# Nanobody interface with SecB

The target was the protein-export protein SecB from Rhodospirillaceae.

Target sequence: MSQDTPAAGADRARPQAPLMISHQYTKDLSFEAPNTPQIFTQFTKQPEISINVDVKVEPVQENVFEVILHFEVDSRIGDTVAFLVELKYAAVVSVHVPEEHVRPMLLIEVPHLLFPYARNILSDTTRDAGFPPLMLQPLDFAAMYRNRFQAAQAQGPEDAPPVGHA

Starting nanobody, numbered sequentially along the chain: QVQLVESGGGLVQAGGSLRLSCAASGSIESFGIMGWYRQAPGKQRELVATILTPSLINYADSVKGRFTISRDNAKNTVYLQMNSLKPEDTAVYYCRHETLSIQNYQDYWGQGTQVTVSS

A model of the two together, with the target as the first chain:
């Protein structure tokens, strides 16, 4: 029972990949713990964690973009800062999709792929700094995209600019 | 303060051509999607064309083949070449610039320029 070479499929059956990642890297990472060592005596209470997340896209060249996943984390016990961390985790990607799909590819799909790496960096950084490791829950980048764009859309269609005429 | 300023509108005969330009009156530092929209009297604003890069362009079906969008990244300017104009193209044309971010999303609109195509 031998199989000859698989049927020669035309190379037309291998479409170009819609997304390729050529580089992944930490663009910026900073950590501050301004109230050490005294803050460690206060860890009988649960810290309050505030996290801001954004996604930004920069051009590199034709159909090649830098997608930046940006975290700003503020950990406090009461009014006292335990730590502050900022992470910019990025990838260089190339896209081969119709124009109408480029925005969701760059603002949803790429951040989704980058998130586990950023999550691990934040966990390792906080643990290595002497704090309990920060363990982010999964983020819903699609929901973040829709909520922001729904707010912008509610302003646009019904708030037409003033009519200009002679 | 940043504003988009359209120019190049006016009155033209059917079959004629116009070239619209849109430039920022201040500094727009963010990369984004630029586009043209239009609104005829009594109608809703509709998409005409968008551009992110020269190979990432979208046209409304009603203008495909007649209109060409382009951009000059050095000048932060977007253009719309309108050929074979029809009376149905009569509208106020608006320039739009959208940044590519989620939380820092910015949505800039121009004040519009009138295009009138006589039959």
């Amino acid at each position: 029972m031998s199989q000859d070479t698989p049927a020669a499929g035309a190379d037309r059956a291998r479409p170009q990949a819609p997304l390729m990642i050529s580089h992944q890297y930490t663009k910026d990472l900073s950590f501050e713990a301004p109230n050490t060592p005294q803050i460690f005596t206060q860890f009988t209470k649960q810290p309050e964690i505030s996290i801001n997340v954004d996604v930004k896209v920069e051009p590199v060249q034709e159909n090649v973009f830098e997608v930046i996943l940006h975290f700003e984390v503020d950990s406090r016990i009461g009014d006292t800062v335990a730590f502050l961390v900022e992470l910019k985790y990025a990838a260089v990607v190339s896209v081969h999709v119709p124009e109408e799909h480029v925005r969701p590819m760059l603002l949803i799909e790429v951040p989704h792929l980058l998130f586990p790496y950023a999550r691990n960096i934040l966990s390792d950084t906080t643990r290595d700094a002497g704090f309990p490791p920060l363990m982010l829950q999964p983020l819903d980048f699609a929901a973040m995209y829709r909520n922001r764009f729904q707010a912008a859309q509610a302003q646009g269609p019904e708030d037409a600019p003033p009519v200009g005429h002679a | 303060q940043v504003q988009l300023v359209e120019s190049g509108g006016g009155l033209v005969q059917a079959g004629g051509s116009l070239r619209l330009s849109c430039a920022a009156s201040g500094s727009i530092e963010s990369f984004g999607i630029m586009g043209w929209y239009r609104q005829a009297p009594g109608k809703q604003r509709e998409l005409v064309a968008t551009i992110l890069t020269p190979s990432l362009i979208n046209y409304a079906d009603s203008v495909k083949g007649r209109f060409t969008i382009s951009r000059d990244n050095a000048k932060n300017t977007v253009y719309l070449q309108m050929n074979s104009l029809k009376p149905e193209d009569t509208a106020v044309y608006y320039c739009r610039h959208e940044t590519l971010s989620i939380q820092n999303y910015q949505d800039y609109w121009g004040q519009g320029t009138q295009v009138t195509v006589s039959s």

All structures and binding effects described here were predicted by computation, not measured.

## CDR3 and CDR1 along the target strand

The first mutant, I57T/I102L, improved predicted binding over the starting design. In CDR3, binder I102 had made backbone hydrogen bonds to target D54 and V55, which lie in a strand, while its side chain rested against V55 and the helical residues L107 and M144. Leucine kept all of this, reached target Y145 and added a backbone hydrogen bond to target R148. Nearby, target K56 gained a contact with binder S101 and lost its salt bridge to binder E29.

Leucine branches farther from the backbone than isoleucine, which may have suited this hydrophobic pocket. Binder position 57 in CDR2 only grazed target E99 before and after, so I102L seemed the likelier contributor, although neither change was tested alone. The mutant became the parent, the design on which further changes were made.

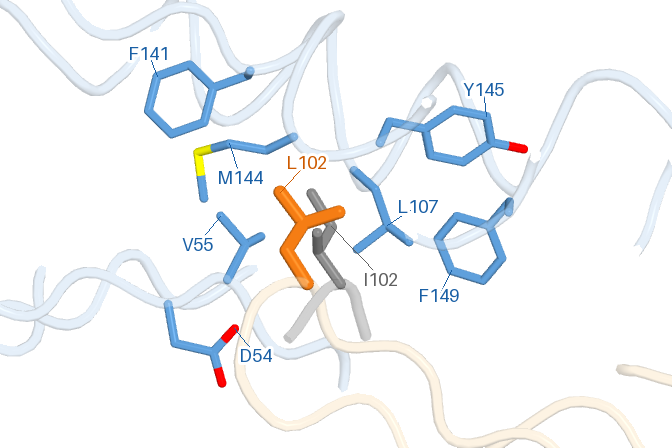
I102L is shown with the old side chain in gray, the new one in orange and target residues, including V55, L107, M144 and Y145, in blue. Dashes in these pictures mark polar contacts in a single prediction; the text counts only contacts that most of the models share.

L100M, also in CDR3, improved the modelled interface and was carried forward. Like leucine, methionine paired its backbone with that of target V57 and lay against target V57 and R103. The one new contact was between binder F31 and target V57. An unbranched, flexible side chain may have settled more easily between strand and helix, but the contacts at position 100 did not themselves explain the gain.

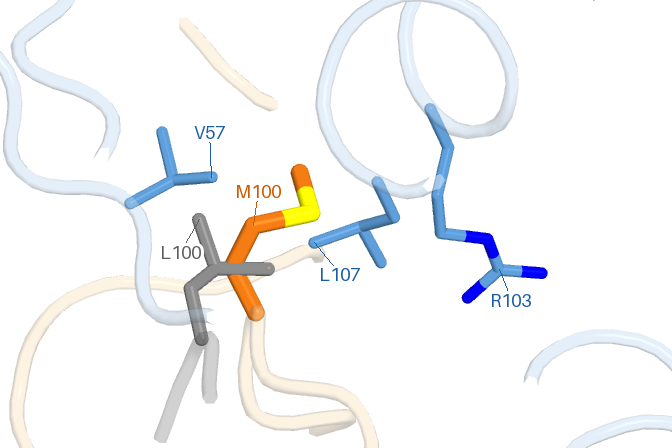
L100M is shown beside target V57, R103 and L107.

With E29D/L102F, predicted binding was greatly reduced. In the model of the parent, binder E29 in CDR1 again formed a salt bridge with target K56 and lay close to the like-charged target E58, while binder L102 occupied the pocket. The mutant could not be placed on the target with confidence, so there were no reliable new contacts to compare. A shorter acid could have altered the charge pairing, and a rigid ring could have fitted the pocket poorly, but this mutant did not separate the two. The parent was kept.

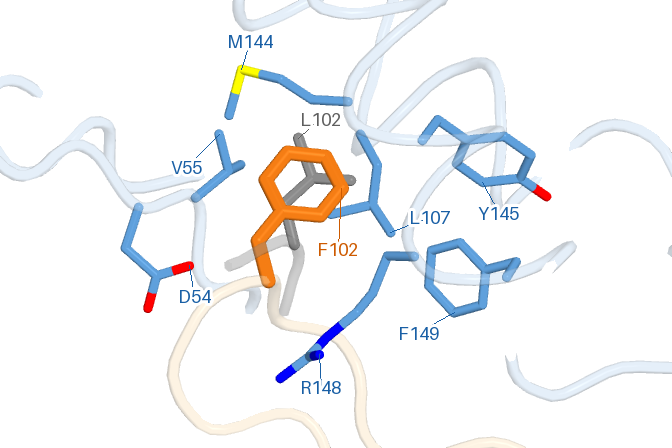
L102F is shown with target residues including V55, L107, M144, Y145 and F149.

The CDR3 pair L102Y/N104Y left predicted binding essentially unchanged and was not adopted. Binder Y102 touched the same pocket residues as leucine and added a hydrogen bond to the backbone of target L107, but lost the backbone pairing with target V55. Binder Y104 kept a backbone hydrogen bond to target D54 and replaced asparagine's side-chain bond with simple packing.

Elsewhere, binder M100 and Q103 lost their backbone bonds to target V57 and R148, respectively. Binder F31 left target E58, and binder E98 met target F149. The new interactions may have roughly paid for the looser backbone pairing.

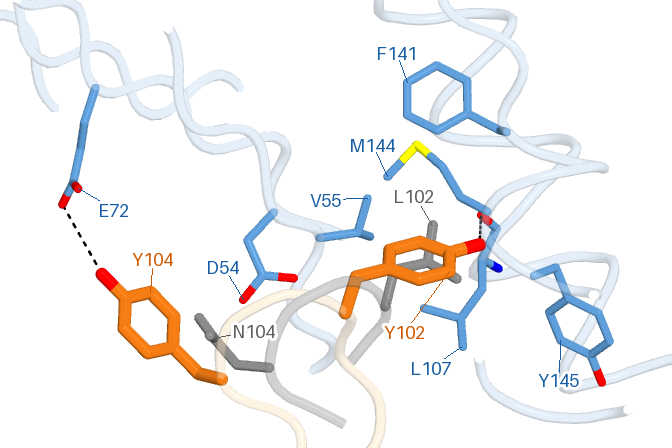
L102Y and N104Y are shown with target residues including D54, V55, L107, M144 and Y145.

The modelled interface deteriorated with F31Y/S101D, and both changes were dropped. In CDR1, binder F31 had covered target V57, E58, P59 and F65, whereas tyrosine touched only P59. In CDR3, binder S101 had leaned on target K56. Aspartate formed a salt bridge with that lysine but also came close to the negative charge of target D54, and the backbone bond between binder M100 and target V57 disappeared. The cost could have come from the lost CDR1 packing, from repulsion offsetting the salt bridge, or from both.

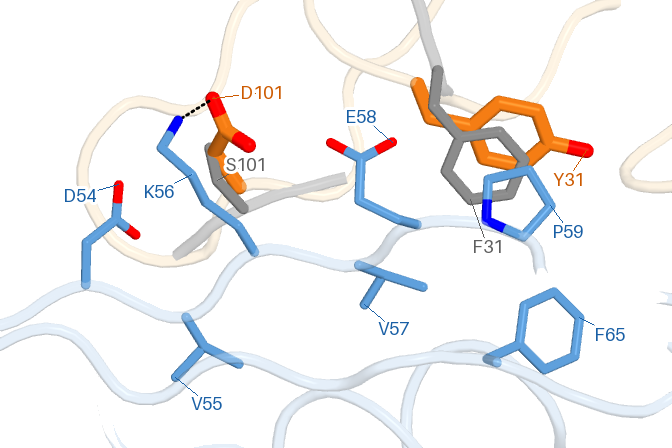
F31Y and S101D are shown with target residues including D54, K56, V57, P59 and F65.

L102F on its own sharply reduced predicted binding, so leucine stayed. Phenylalanine still touched target V55, L107, M144 and Y145, and its backbone bonded to target D54 and R148. However, the nanobody shifted on the target and the backbone pairing with V55 was lost. Backbone bonds from binder Q103 to target R148 and from binder N104 to target D54 also broke, and binder F31 left target E58.

This change could therefore have been enough to explain the E29D/L102F result. Ring size alone was an incomplete explanation, because tyrosine had been tolerated here. Its hydrogen bond to target L107, or the accompanying N104Y, may have supplied compensation that phenylalanine lacked.

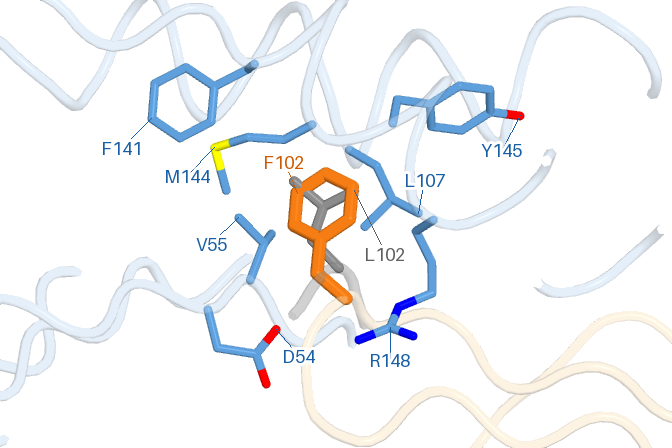
L102F is shown among target residues including D54, V55, L107, M144, Y145 and R148.

M100L/Q103N caused a large deterioration in the modelled interface and was set aside. The restored leucine had the same partners as methionine, although binder F31 lost touch with target V57 and E58. At binder position 103, the shorter asparagine preserved glutamine's contacts with target D54 and R148 and added a hydrogen bond to the backbone of target V53. Undoing L100M probably contributed, but the contacts did not account for the size of the loss.

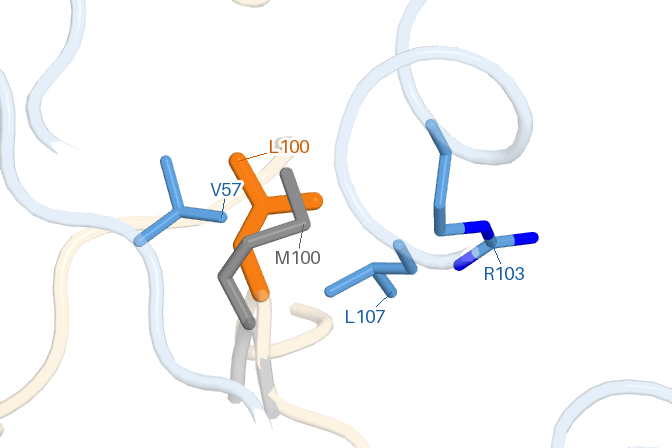
M100L is shown next to target V57, R103 and L107.

## CDR2 and the surface around target F65

Predicted binding was improved by L52I, which joined the parent. Leucine at this CDR2 position had touched only target F65, while isoleucine also reached E99 and V102 on a target helix. Binder P54 gained a contact with target E62, and binder L102 lost one with target L107. Since the two side chains are the same size, the benefit probably came from shape, with branching next to the backbone spreading nonpolar surface across both F65 and the helix.

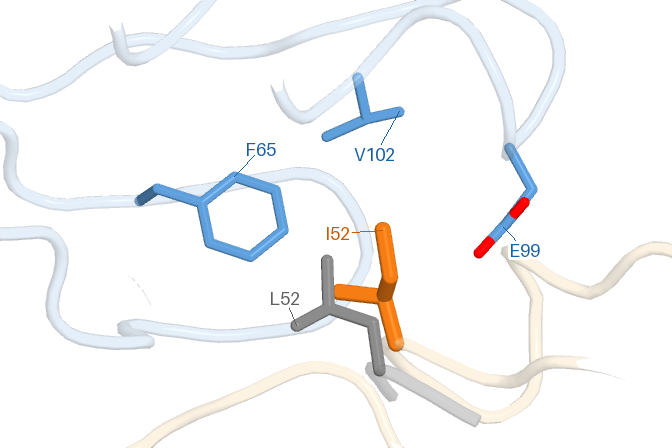
L52I is shown with target F65, E99 and V102.

P54R made no appreciable difference to predicted binding, and proline was retained. Binder P54 had rested against E62 in a target loop. Arginine kept that contact and added both a salt bridge and a backbone hydrogen bond to the same glutamate. Charge pairs on a surface loop compete with water and restrict flexible side chains, which may be why these bonds brought no net gain.

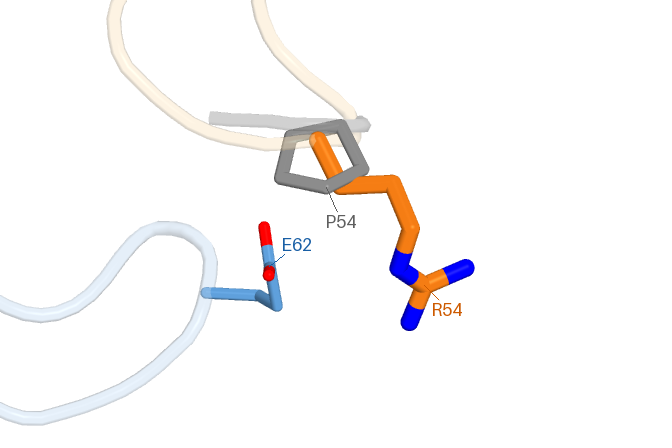
P54R is shown beside target E62.

The mutant I33K/T57G had reduced predicted binding and was discarded. In CDR1, binder I33 had packed against target R103, and lysine replaced that packing with a positive charge close to the arginine's own. Binder position 57 remained at the fringe of target E99. Binder L56 lost its contact with that glutamate, while binder Y105 gained one with target A152. Charge repulsion was a plausible cause, though glycine could also have loosened CDR2.

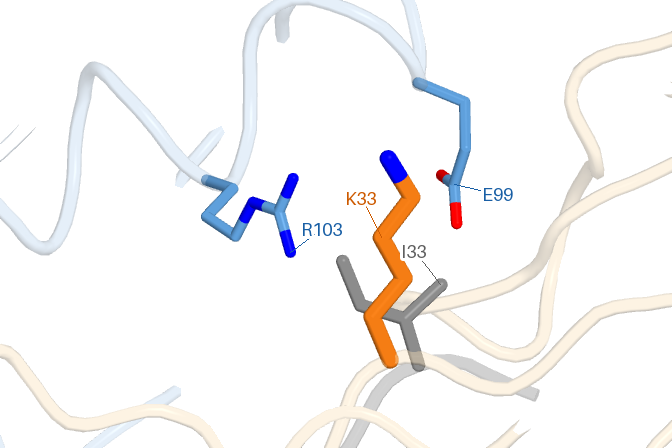
I33K is shown with target E99 and R103.

P54K/S101V improved the modelled interface, and this mutant became the parent. Binder K54 only brushed target E62, where proline had been in closer contact, and binder V101 lay against target K56 as serine had. These contacts offered no clear explanation. Valine favors an extended backbone and might have steadied CDR3 along the target strand, while lysine might have suited the acidity of E62. Neither change was isolated.

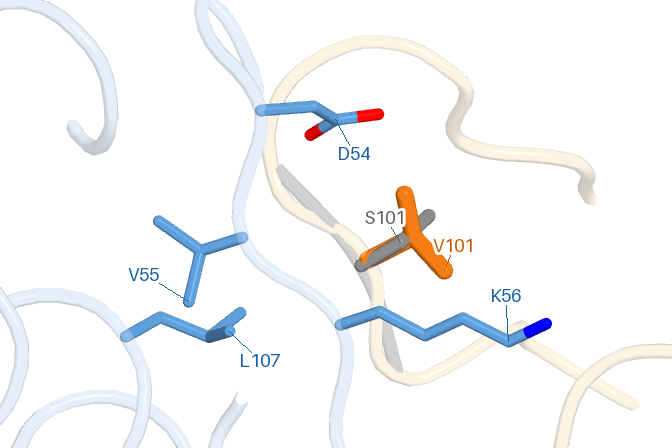
S101V is shown with target D54, V55, K56 and L107.

## Flanking contacts and the CDR2 patch

F31V strongly reduced predicted binding and was not kept. Binder F31 had contacted target P59 and F65, and valine touched both of these as well as E58. In the framework, binder R45 also picked up target P157. The loss therefore did not come from having fewer partners. The flat, wholly nonpolar phenyl ring probably covered the proline and aromatic surfaces better than a small branched side chain could, a reading also consistent with the earlier mutant containing the more polar tyrosine.

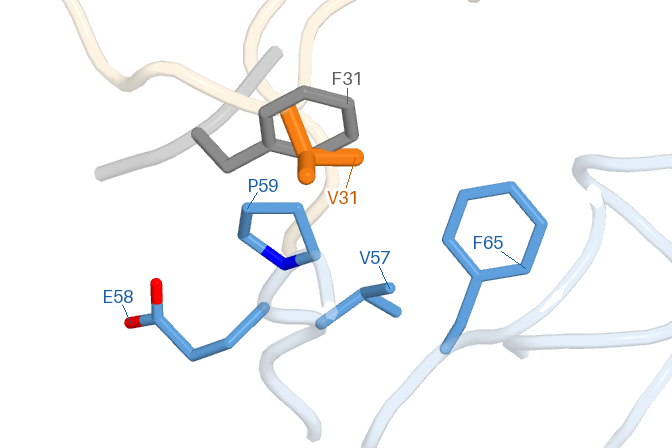
F31V is shown against target V57, E58, P59 and F65.

With S55H/N58S in CDR2, the modelled interface deteriorated and the parent stood. Binder S55 had hydrogen-bonded to target N63 and, through its backbone, to target E62. Histidine kept the backbone bond and lay against E62 but gave up the bond to N63. Binder position 58 touched target E99 as either asparagine or serine. Losing a small, well-placed hydroxyl was a reasonable explanation, although N58S may have shared the cost.

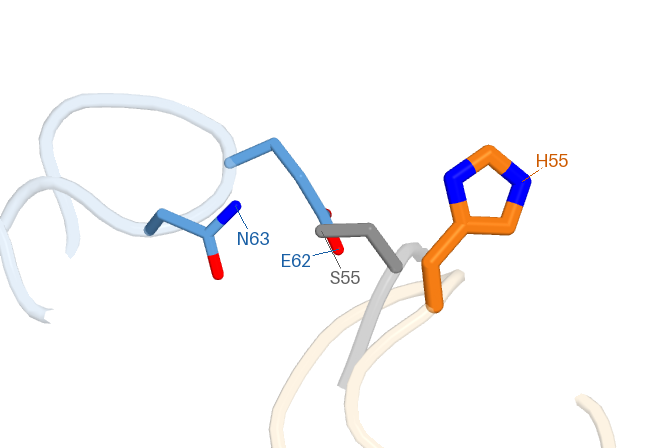
S55H is shown beside target E62 and N63.

Predicted binding was also reduced by Y105L in CDR3, so tyrosine remained. Binder Y105 had lain against target R148 and F149. Leucine kept R148 but exchanged F149 for target Y145. An aromatic ring offers a broad face to both arginine and phenylalanine, and leucine apparently could not replace it.

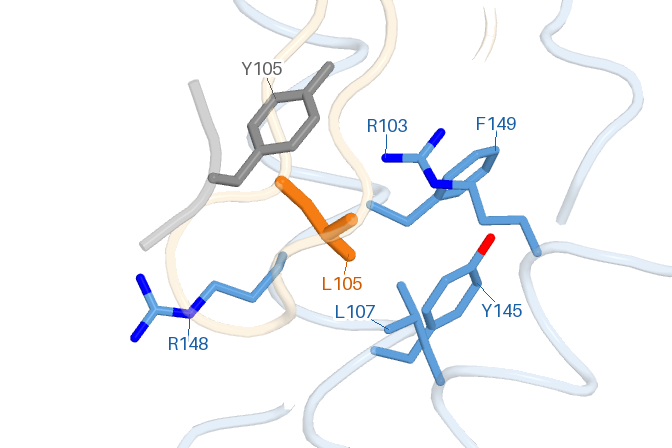
Y105L is shown with target residues including Y145, R148 and F149.

I51K/I52H reduced predicted binding severely, and neither change was retained. In the parent, binder I51 had made only glancing contact with target E99, while binder I52 sat on target F65, E99 and V102. No dependable placement emerged for the mutant. Histidine may have been too polar or poorly shaped for that patch. Lysine may also have disturbed the nanobody itself, since the residue at position 51 usually points into the fold.

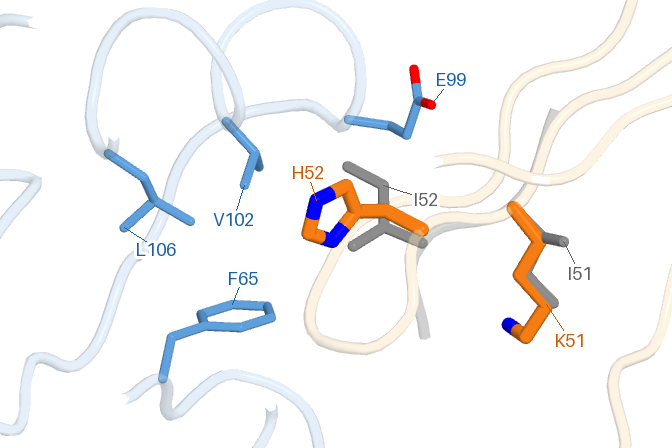
I51K and I52H are shown with the mutant laid onto the parent's pose, beside target F65, E99, V102 and L106.

## The whole interface

The best design overall carried L52I/P54K/I57T/L100M/S101V/I102L. Its predicted binding was greatly improved over the starting design, and its interface was modelled with confidence.

Final sequence: QVQLVESGGGLVQAGGSLRLSCAASGSIESFGIMGWYRQAPGKQRELVATIITKSLTNYADSVKGRFTISRDNAKNTVYLQMNSLKPEDTAVYYCRHETMVLQNYQDYWGQGTQVTVSS

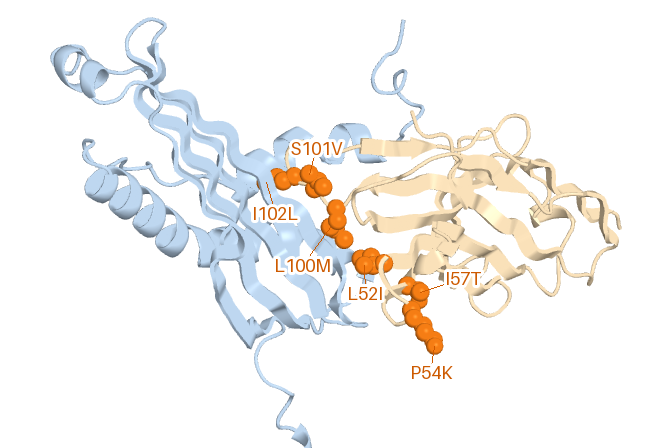
The final complex is shown with the target in pale blue, the binder in pale orange and the side chains that differ from the start as orange spheres.

The predictions favored a CDR3 that paired its backbone with target V55 and V57, with methionine at binder position 100 and leucine at 102, the latter facing target V55, M144 and Y145. They also favored isoleucine at binder position 52, spanning target F65 and V102. Two binder rings supported these contacts: F31 on target P59 and F65, and Y105 on target R148 and F149.

Around this packing, the best model retained polar links from binder T53 and S55 to the target E62–N63 loop, from binder Q103 to target D54 and R148, and from binder E98 to target R103. Binder K54, T57 and V101 were favored only as parts of double changes, as was L102 over isoleucine.

The clearest things to avoid in the binder were phenylalanine at 102, valine at 31 and leucine at 105. Paired changes also argued, less directly, against placing like charges beside target D54 or R103, putting polar residues at binder 51 and 52, or giving up the hydroxyl of binder S55. Overall, the predictions favored small adjustments of hydrophobic shape that preserved the backbone pairing, while an extra salt bridge or hydrogen bond did not reliably help.